Scientist: The target is a cupin domain-containing protein from Terriglobus: MKYLFGATFALAVVASPLVAQTAVPPSDMVTAATLRSTGDDLLKQARASKDGIAFKVLLTRPDGAEQLAVRVKSGQGEWHQDFADVLIGLEGEAEVVTGGTVVNAKDTAPGEKRGDSVSGGKRQPFHAGDAIRIEPGTPHQMILKPGSTFRYFVVKVRAK

The starting antibody Fv, numbered sequentially along each chain, is: VH: EVQLVQSGAEVKKPGESLKISCKGSGYDITKLLIGWVRQMPGKGLEWMGIIYMVFGNTRYSPSFQGQVTISADKSITTAYLQWSSLKASDTAMYYCARQDYERHDPDYLLWGQGTLVTVSS VL: DIVMTQTPLSSPVTLGQPASISCRSSQSLKDSNGDYLLSWLQQRPGQPPRLLIYEATNRASGVPDRFSGSGAGTDFTLKISRVEAEDVGVYYCMQDVELPYTFGGGTKVEIK

Co-folded model of the target and the binder:
Amino acid sequence: MKYLFGATFALAVVASPLVAQTAVPPSDMVTAATLRSTGDDLLKQARASKDGIAFKVLLTRPDGAEQLAVRVKSGQGEWHQDFADVLIGLEGEAEVVTGGTVVNAKDTAPGEKRGDSVSGGKRQPFHAGDAIRIEPGTPHQMILKPGSTFRYFVVKVRAK
Amino acid sequence: EVQLVQSGAEVKKPGESLKISCKGSGYDITKLLIGWVRQMPGKGLEWMGIIYMVFGNTRYSPSFQGQVTISADKSITTAYLQWSSLKASDTAMYYCARQDYERHDPDYLLWGQGTLVTVSS
Amino acid sequence: DIVMTQTPLSSPVTLGQPASISCRSSQSLKDSNGDYLLSWLQQRPGQPPRLLIYEATNRASGVPDRFSGSGAGTDFTLKISRVEAEDVGVYYCMQDVELPYTFGGGTKVEIK
């Protein structure tokens, strides 16, 4: 994911370098302190949720989004047509399953499937500090041991 | 505060094109779905289709596939419902509805005020 | 497509008395989390629809506690414990467990 520089037209001696169609957005930092405090709030929310998850969108761009997520339960089976998920573990432990088939899949929204679980596929430990890119069209599921928690950062990348 | 504001009432003749709008505010765009619902005079609600705002994916009810176009301009958080050639039978109230696809919000399903479309010669 | 069937079509009710509206779906509305994705909507005369109940049993913001939802599987009920004049309108059930999303045919509640 890259910001596009239409700025070459704004700087060119021959062509008017005035700006491509859009200005380059500012570089926004989410500090570690903000991630900690937000994660603590999300943990409370996840514990109060029947689904055992809470998340907050930290940044949105035309080509994707950045989110902080906290789980206290395993997730459902997920499938996305139109974006990749890049997951970065921040705290705790989980497993991630990728590939296989979404069990009892339903079309829940345009380009989205959800189901009870993912059967088959590759099951891998996923620790704090690990990163995984899950390509569009790849079934996946986060698995937690009972009583554990997991915090992770998500970058959603629009498929081209 | 989360709001959906629709464009104003339209009076058109058969064969004319039309594009009506639904502008949202206060949304997390990565969760935002905008659906369109028709209500013919004196009748119930009919789901027409839906758009996932950030990605532009659409799905239509089979009854409306090929009859209308749903689109969006996510830079202004606006969804559109569009006809290339209106028929008298398109006379109806049209609602947009926002869904938060995670359903963690007690107000995940919010409705616009409606756009009355009248098609007559 | 999931077919949603509401009964009764019309429910005239004496002010202050209960009303009960049934919605039946052609297949289970249970999602992968075990929740039933059945919503109840109220449409007062001349107004857009308004969310009353989500996930079969949960009241939306600002909805009085005289409204309650119940049910599981394919059979769901909206109850109004004491009907007030402001409750006149048409009530719809809706499923969004899978596309295409579908509505019931509506139940008109009116004061007799």
């Amino acid at each position: 994911m890259k910001y596009l520089f239409g700025a070459t037209f704004a700087l060119a001696v021959v062509a008017s370098p005035l700006v491509a169609q859009t200005a380059v957005p500012p570089s926004d930092m989410v500090t570690a302190a903000t991630l900690r405090s937000t994660g603590d709030d999300l943990l409370k929310q996840a514990r109060a949720s029947k689904d055992g998850i809470a998340f907050k969108v930290l940044l949105t761009r035309p080509d994707g989004a950045e989110q902080l997520a906290v789980r206290v339960k395993s997730g459902q089976g997920e499938w996305h047509q139109d974006f990749a998920d890049v997951l970065i573990g921040l705290e705790g432990e989980a497993e991630v399953v990728t590939g296989g088939t979404v069990v009892n899949a339903k079309d829940t929204a345009p380009g989205e499937k959800r189901g009870d679980s993912v059967s088959g596929g590759k099951r891998q430990p996923f620790h704090a500090g690990d990163a995984i890119r899950i390509e569009p069209g790849t079934p996946h599921q986060m698995i937690l041991k009972p009583g554990s928690t997991f915090r992770y950062f998500v970058v959603k990348v629009r498929a081209k | 505060e989360v709001q959906l504001v629709q464009s104003g009432a339209e009076v058109k003749k058969p064969g004319e094109s039309l594009k009506i709008s639904c502008k949202g505010s206060g949304y997390d765009i990565t969760k935002l779905l905008i659906g369109w619902v028709r209500q013919m005079p004196g009748k119930g609600l009919e789901w027409m289709g839906i758009i996932y705002m950030v990605f532009g994916n659409t799905r239509y009810s089979p009854s409306f596939q090929g009859q209308v176009t749903i689109s969006a301009d996510k830079s202004i958080t606006t969804a559109y419902l569009q006809w290339s050639s209106l028929k008298a039978s398109d006379t109806a109230m049209y609602y947009c509805a926002r869904q938060d696809y995670e359903r963690h919000d007690p107000d995940y399903l919010l409705w616009g005020q409606g756009t009355l479309v009248t098609v007559s010669s | 497509d999931i077919v949603m069937t509401q009964t009764p079509l019309s429910s005239p009710v004496t002010l202050g008395q209960p009303a009960s509206i049934s919605c039946r779906s052609s297949q289970s509305l249970k999602d992968s989390n075990g929740d039933y994705l059945l919503s109840w909507l109220q449409q007062r005369p001349g107004q857009p629809p308004r969310l009353l109940i989500y996930e079969a049993t949960n009241r939306a913001s600002g909805v009085p506690d005289r409204f309650s939802g119940s049910g599981a599987g394919t059979d769901f009920t909206l109850k109004i414990s004491r009907v007030e004049a402001e409750d006149v309108g048409v009530y719809y059930c809706m499923q969004d467990v899978e596309l295409p999303y579908t509505f019931g045919g509506g139940t008109k509640v009116e004061i007799k």

All structures and binding outcomes here are computational predictions, not measurements.

What does tryptophan in place of light Leu99 do?

Colleague: Predicted affinity falls sharply. This CDR-L3 leucine lies along target Asp107 to Pro110 and shares a backbone hydrogen bond with Asp107. The mutant has no reliable pose, so crowding by the large ring is only a guess.

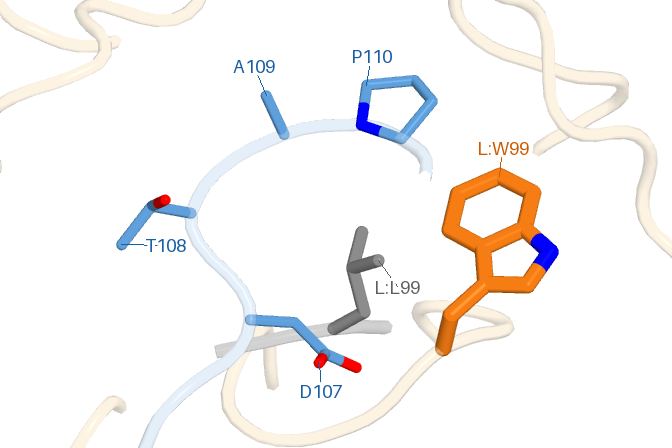
Tryptophan (orange) in place of light Leu99 (gray), with target Asp107 to Pro110 (blue). Throughout, dashed lines are the polar contacts of just the one model drawn; the discussion ignores those that don't recur across predictions.

Scientist: And serine in place of heavy Tyr101, in CDR-H3?

Colleague: Predicted affinity hardly moves. The tyrosine touches target Ala109 and hydrogen-bonds to target Glu112 and Arg114, while serine holds no lasting contact. Those bonds may be worth little, though heavy Thr30 also gains contact with target Thr60.

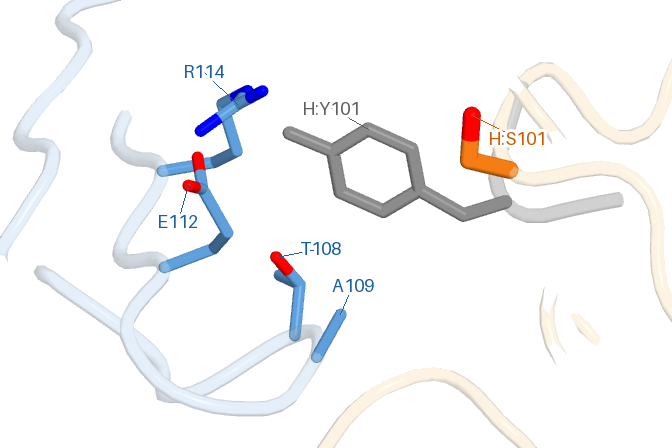
Serine in place of heavy Tyr101, with target Ala109, Glu112 and Arg114.

Scientist: What about leucine in place of that same tyrosine?

Colleague: It is expected to bind about as well as the reference, our best design so far. Leucine only grazes target Ala109 and Arg114, again suggesting that the tyrosine's hydrogen bonds are dispensable.

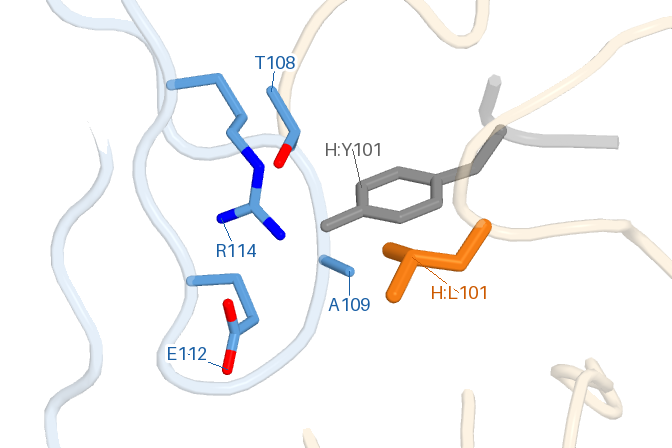
Leucine in place of heavy Tyr101, with target Ala109, Glu112 and Arg114.

Scientist: How does threonine in place of light Ser32 fare?

Colleague: This CDR-L1 mutation is predicted to weaken binding. Serine hydrogen-bonds to target Gln76 and sits against target Gly115. Threonine keeps the hydroxyl but adds a methyl that may not fit, though there is no dependable pose to confirm it.

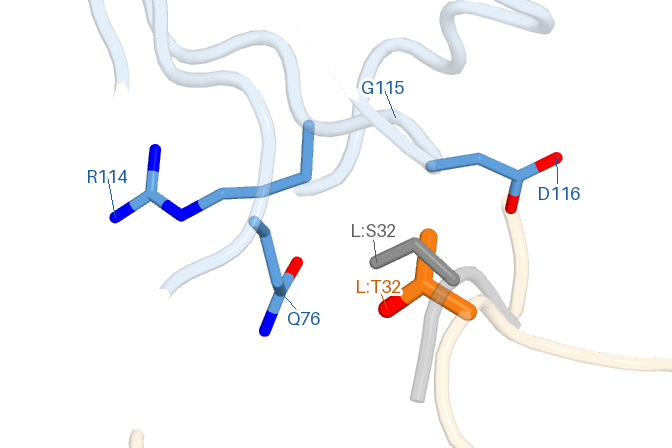
Threonine in place of light Ser32, with target Gln76 and Gly115.

Scientist: Next door, tyrosine in place of light Asn33?

Colleague: Predicted binding stays level. The hydrogen bond to target Asp51 goes, the pose shifts, and the ring rests against target Met1, Asp51 and Gln76. Broader contact may make up for the lost bond.

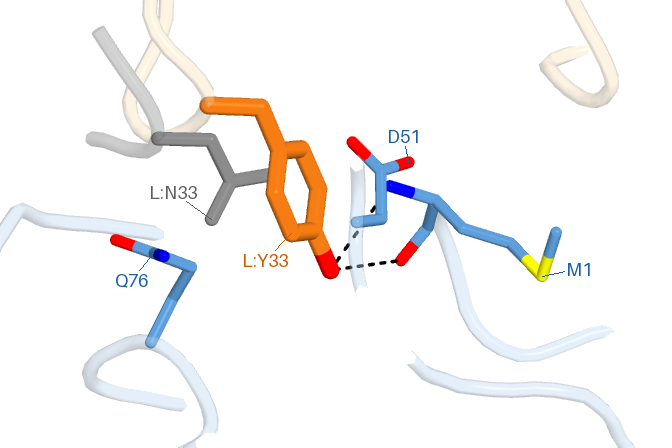
Tyrosine in place of light Asn33, with target Met1, Asp51 and Gln76.

Scientist: What happens with lysine in place of light Leu99?

Colleague: The mutant is expected to be a far weaker binder. A charged side chain may be a poor substitute for leucine's nonpolar contact with target Ala109 and Pro110, but the modelled complex is too uncertain to show this.

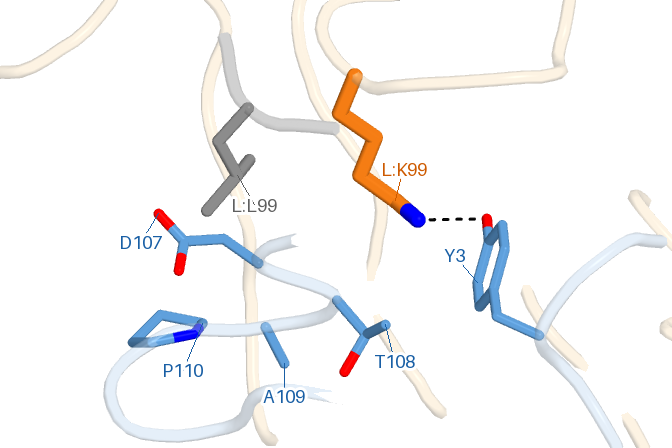
Lysine in place of light Leu99, with target Tyr3 and Asp107 to Pro110.

Scientist: And isoleucine in place of light Leu99?

Colleague: Predicted affinity falls, though less steeply. Again no trustworthy pose emerges. Isoleucine matches leucine in size and greasiness but branches nearer the backbone, so shape probably matters along this target strand.

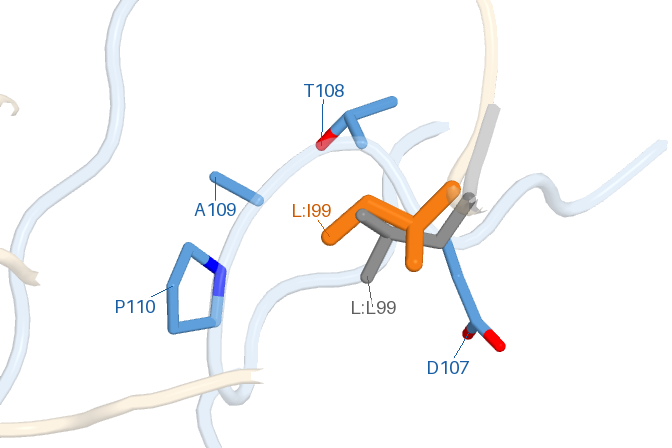
Isoleucine in place of light Leu99, with target Asp107 to Pro110.

Scientist: What about aspartate in place of light Glu98, also in CDR-L3?

Colleague: Predicted affinity rises, and this mutant becomes the reference. Glutamate forms a salt bridge with target Lys106. The shorter aspartate gives that up but still touches the lysine, and it hydrogen-bonds to the backbone of target Asp107 despite their like charges. The pose also shifts, parting light Asp35 from target Asp51, which light Asn33 no longer rests against. The new bond or the eased repulsion at target Asp51 could explain the gain.

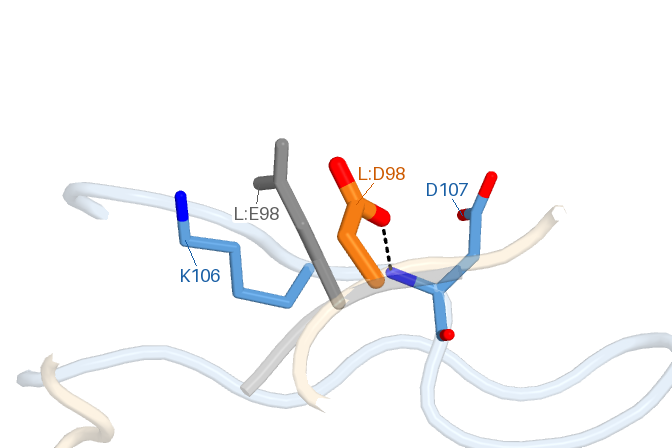
Aspartate in place of light Glu98, with target Lys106 and Asp107.

Scientist: With light Asp98 carried forward, what does lysine in place of light Leu99 do?

Colleague: It is predicted to weaken binding here too. Lysine keeps the backbone bond to target Asp107 and bonds to the backbone of target Thr108, but loses leucine's contact with target Ala109 and Pro110. Light Tyr101 also loses its bond to target Thr108 as the pose shifts. New polar contacts apparently cannot replace the nonpolar fit.

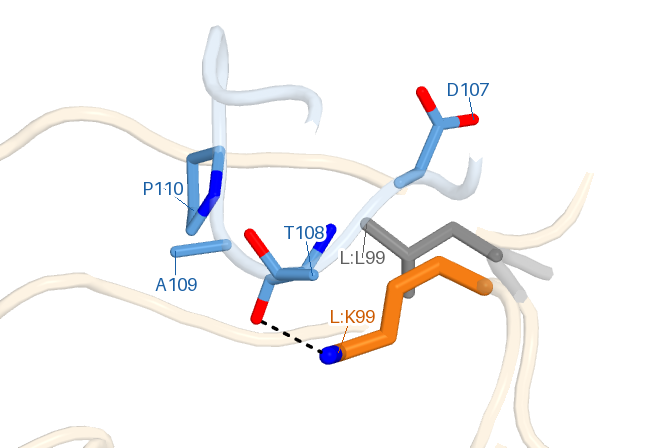
Lysine in place of light Leu99, with target Asp107 to Pro110.

Scientist: And leucine in place of heavy Asp28, in CDR-H1?

Colleague: There is little change in predicted affinity. Neither the reference's aspartate nor the leucine steadily engages the target, and the contacts gained and lost elsewhere as the pose moves seem to cancel.

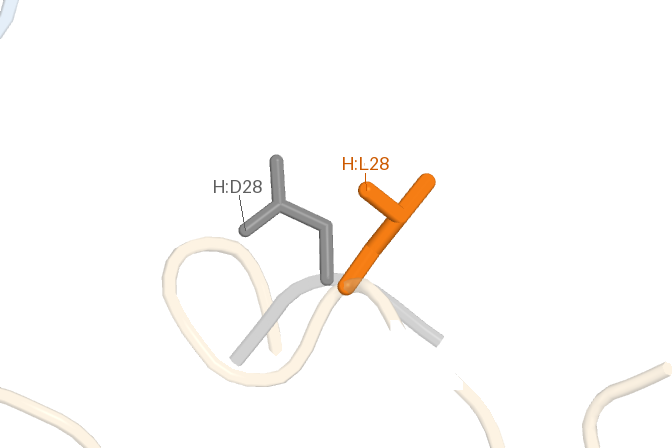
Leucine in place of heavy Asp28, with the old binder overlaid on the new pose and no target residue near enough to draw.

Scientist: How about leucine in place of light Asp98?

Colleague: Expected binding is much the same, so aspartate stays. Leucine still touches target Lys106, losing both the hydrogen bond and the repulsion at target Asp107, which may offset each other. Heavy Arg59 also trades its salt bridge with target Asp107 for a hydrogen bond to target Gln81. A negative charge seems unnecessary at light 98.

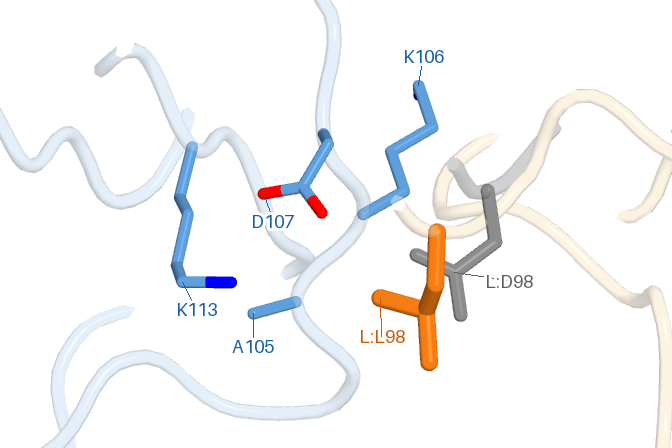
Leucine in place of light Asp98, with target Lys106 and Asp107.

Scientist: What does serine in place of heavy Arg103 do, in CDR-H3?

Colleague: That mutant is expected to be a stronger binder and takes over as the reference. Neither residue has a stable target contact, so local contacts don't explain it. In the shifted pose, light Asn33 meets target Lys50, while other contacts go, including light Leu99 against target Pro110. Removing a bulky positive side chain may help indirectly.

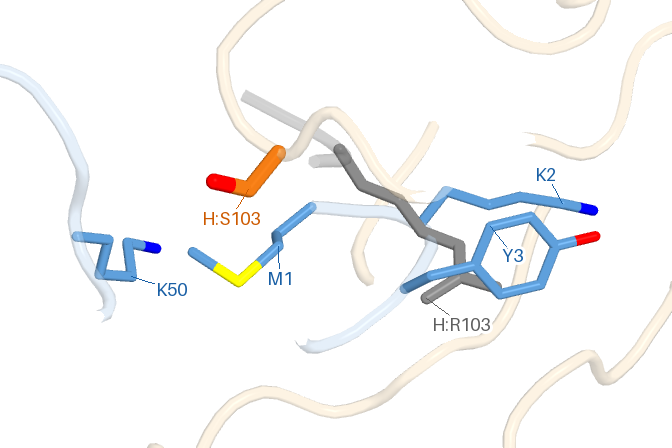
Serine in place of heavy Arg103, with target Met1, Lys2, Tyr3 and Lys50, the old binder overlaid on the new pose.

Scientist: On that reference, aspartate in place of heavy Thr30?

Colleague: The mutation is predicted to strengthen binding, and it is kept. In CDR-H1, threonine simply leans on target Val57. Aspartate preserves that contact, hydrogen-bonds to the valine's backbone and forms a salt bridge with target Lys56, so a carboxylate seems well matched to this strand. The pose also adjusts, bringing heavy Tyr52, Val54 and Phe55 against target Pro110, Val57 and Lys156, respectively.

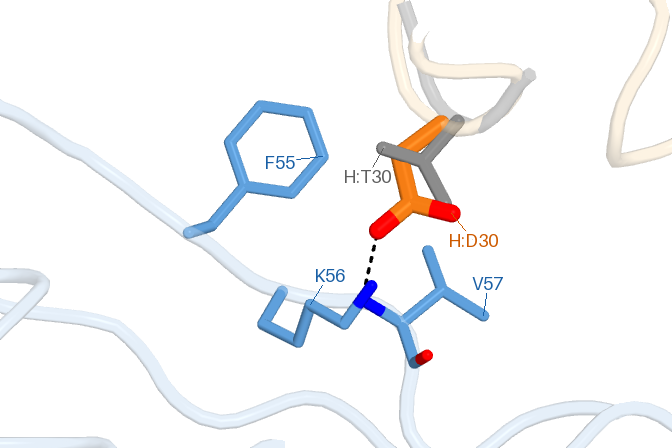
Aspartate in place of heavy Thr30, with target Phe55, Lys56 and Val57.

Scientist: What about tyrosine in place of heavy Asn57, in CDR-H2?

Colleague: Predicted affinity falls a long way. Asparagine hydrogen-bonds to target Asp82 and Arg158. Tyrosine touches both, plus target Phe83, but bonds only to the arginine, and light Val97 loses contact with target Lys106. A compact amide bridging the two charged residues appears more useful than a ring covering them.

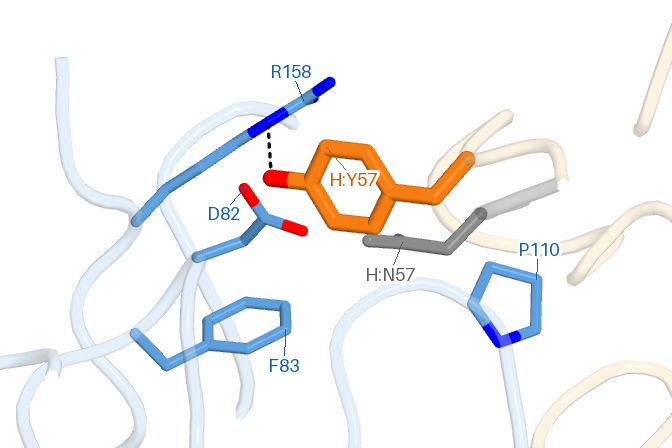
Tyrosine in place of heavy Asn57, with target Asp82, Phe83 and Arg158.

Scientist: And tyrosine in place of heavy Leu33, in CDR-H1?

Colleague: A much weaker binder is expected. Leucine rests on target Ala109, and tyrosine reaches target Pro110 as well. But the pose shifts: heavy Asp30 loses its salt bridge and hydrogen bond, and heavy Tyr52 leaves target Pro110. The larger ring probably displaces better contacts than it adds.

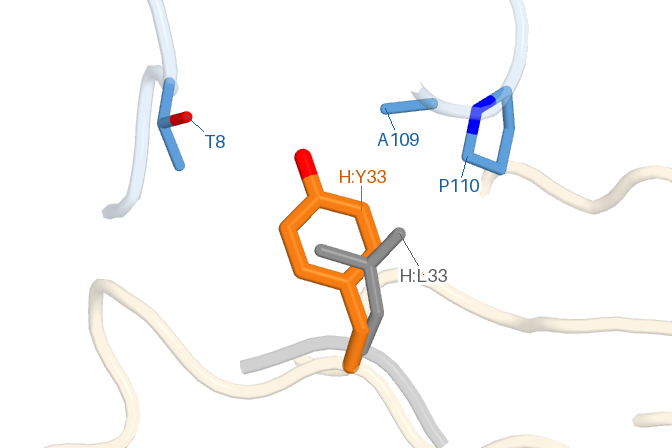
Tyrosine in place of heavy Leu33, with target Ala109 and Pro110, the old binder overlaid on the new pose.

Scientist: Which design comes out best overall?

Colleague: The one with aspartate in place of light Glu98, serine in place of heavy Arg103 and aspartate in place of heavy Thr30. Its predicted affinity is far above that of the start, and its interface is modelled with confidence. Its sequence is: VH: EVQLVQSGAEVKKPGESLKISCKGSGYDIDKLLIGWVRQMPGKGLEWMGIIYMVFGNTRYSPSFQGQVTISADKSITTAYLQWSSLKASDTAMYYCARQDYESHDPDYLLWGQGTLVTVSS VL: DIVMTQTPLSSPVTLGQPASISCRSSQSLKDSNGDYLLSWLQQRPGQPPRLLIYEATNRASGVPDRFSGSGAGTDFTLKISRVEAEDVGVYYCMQDVDLPYTFGGGTKVEIK

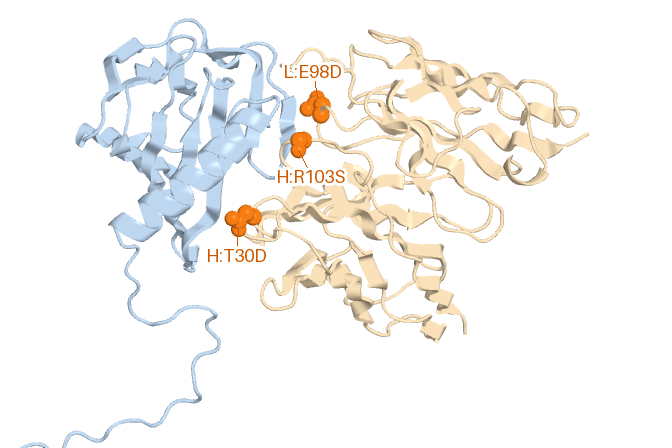
The final complex, with the target pale blue, the binder pale orange and side chains that differ from the start as orange spheres.

Scientist: So what does this target want from a binder?

Colleague: The predictions favor leucines at light 99 and heavy 33 against target Ala109, with light 99 also pairing its backbone with target Asp107. Around them, they favor short polar side chains: aspartate at heavy 30 for target Lys56 and Val57, asparagine at heavy 57 for target Asp82 and Arg158, and serine at light 32 beside target Gln76 and Asp116. Aspartate or leucine suits light 98 better than glutamate, and serine suits heavy 103 better than arginine. Heavy 101 and light 33 tolerate the mutations tried.

The predictions argue against tyrosine at heavy 33 or 57, threonine at light 32, and tryptophan, lysine or even isoleucine at light 99.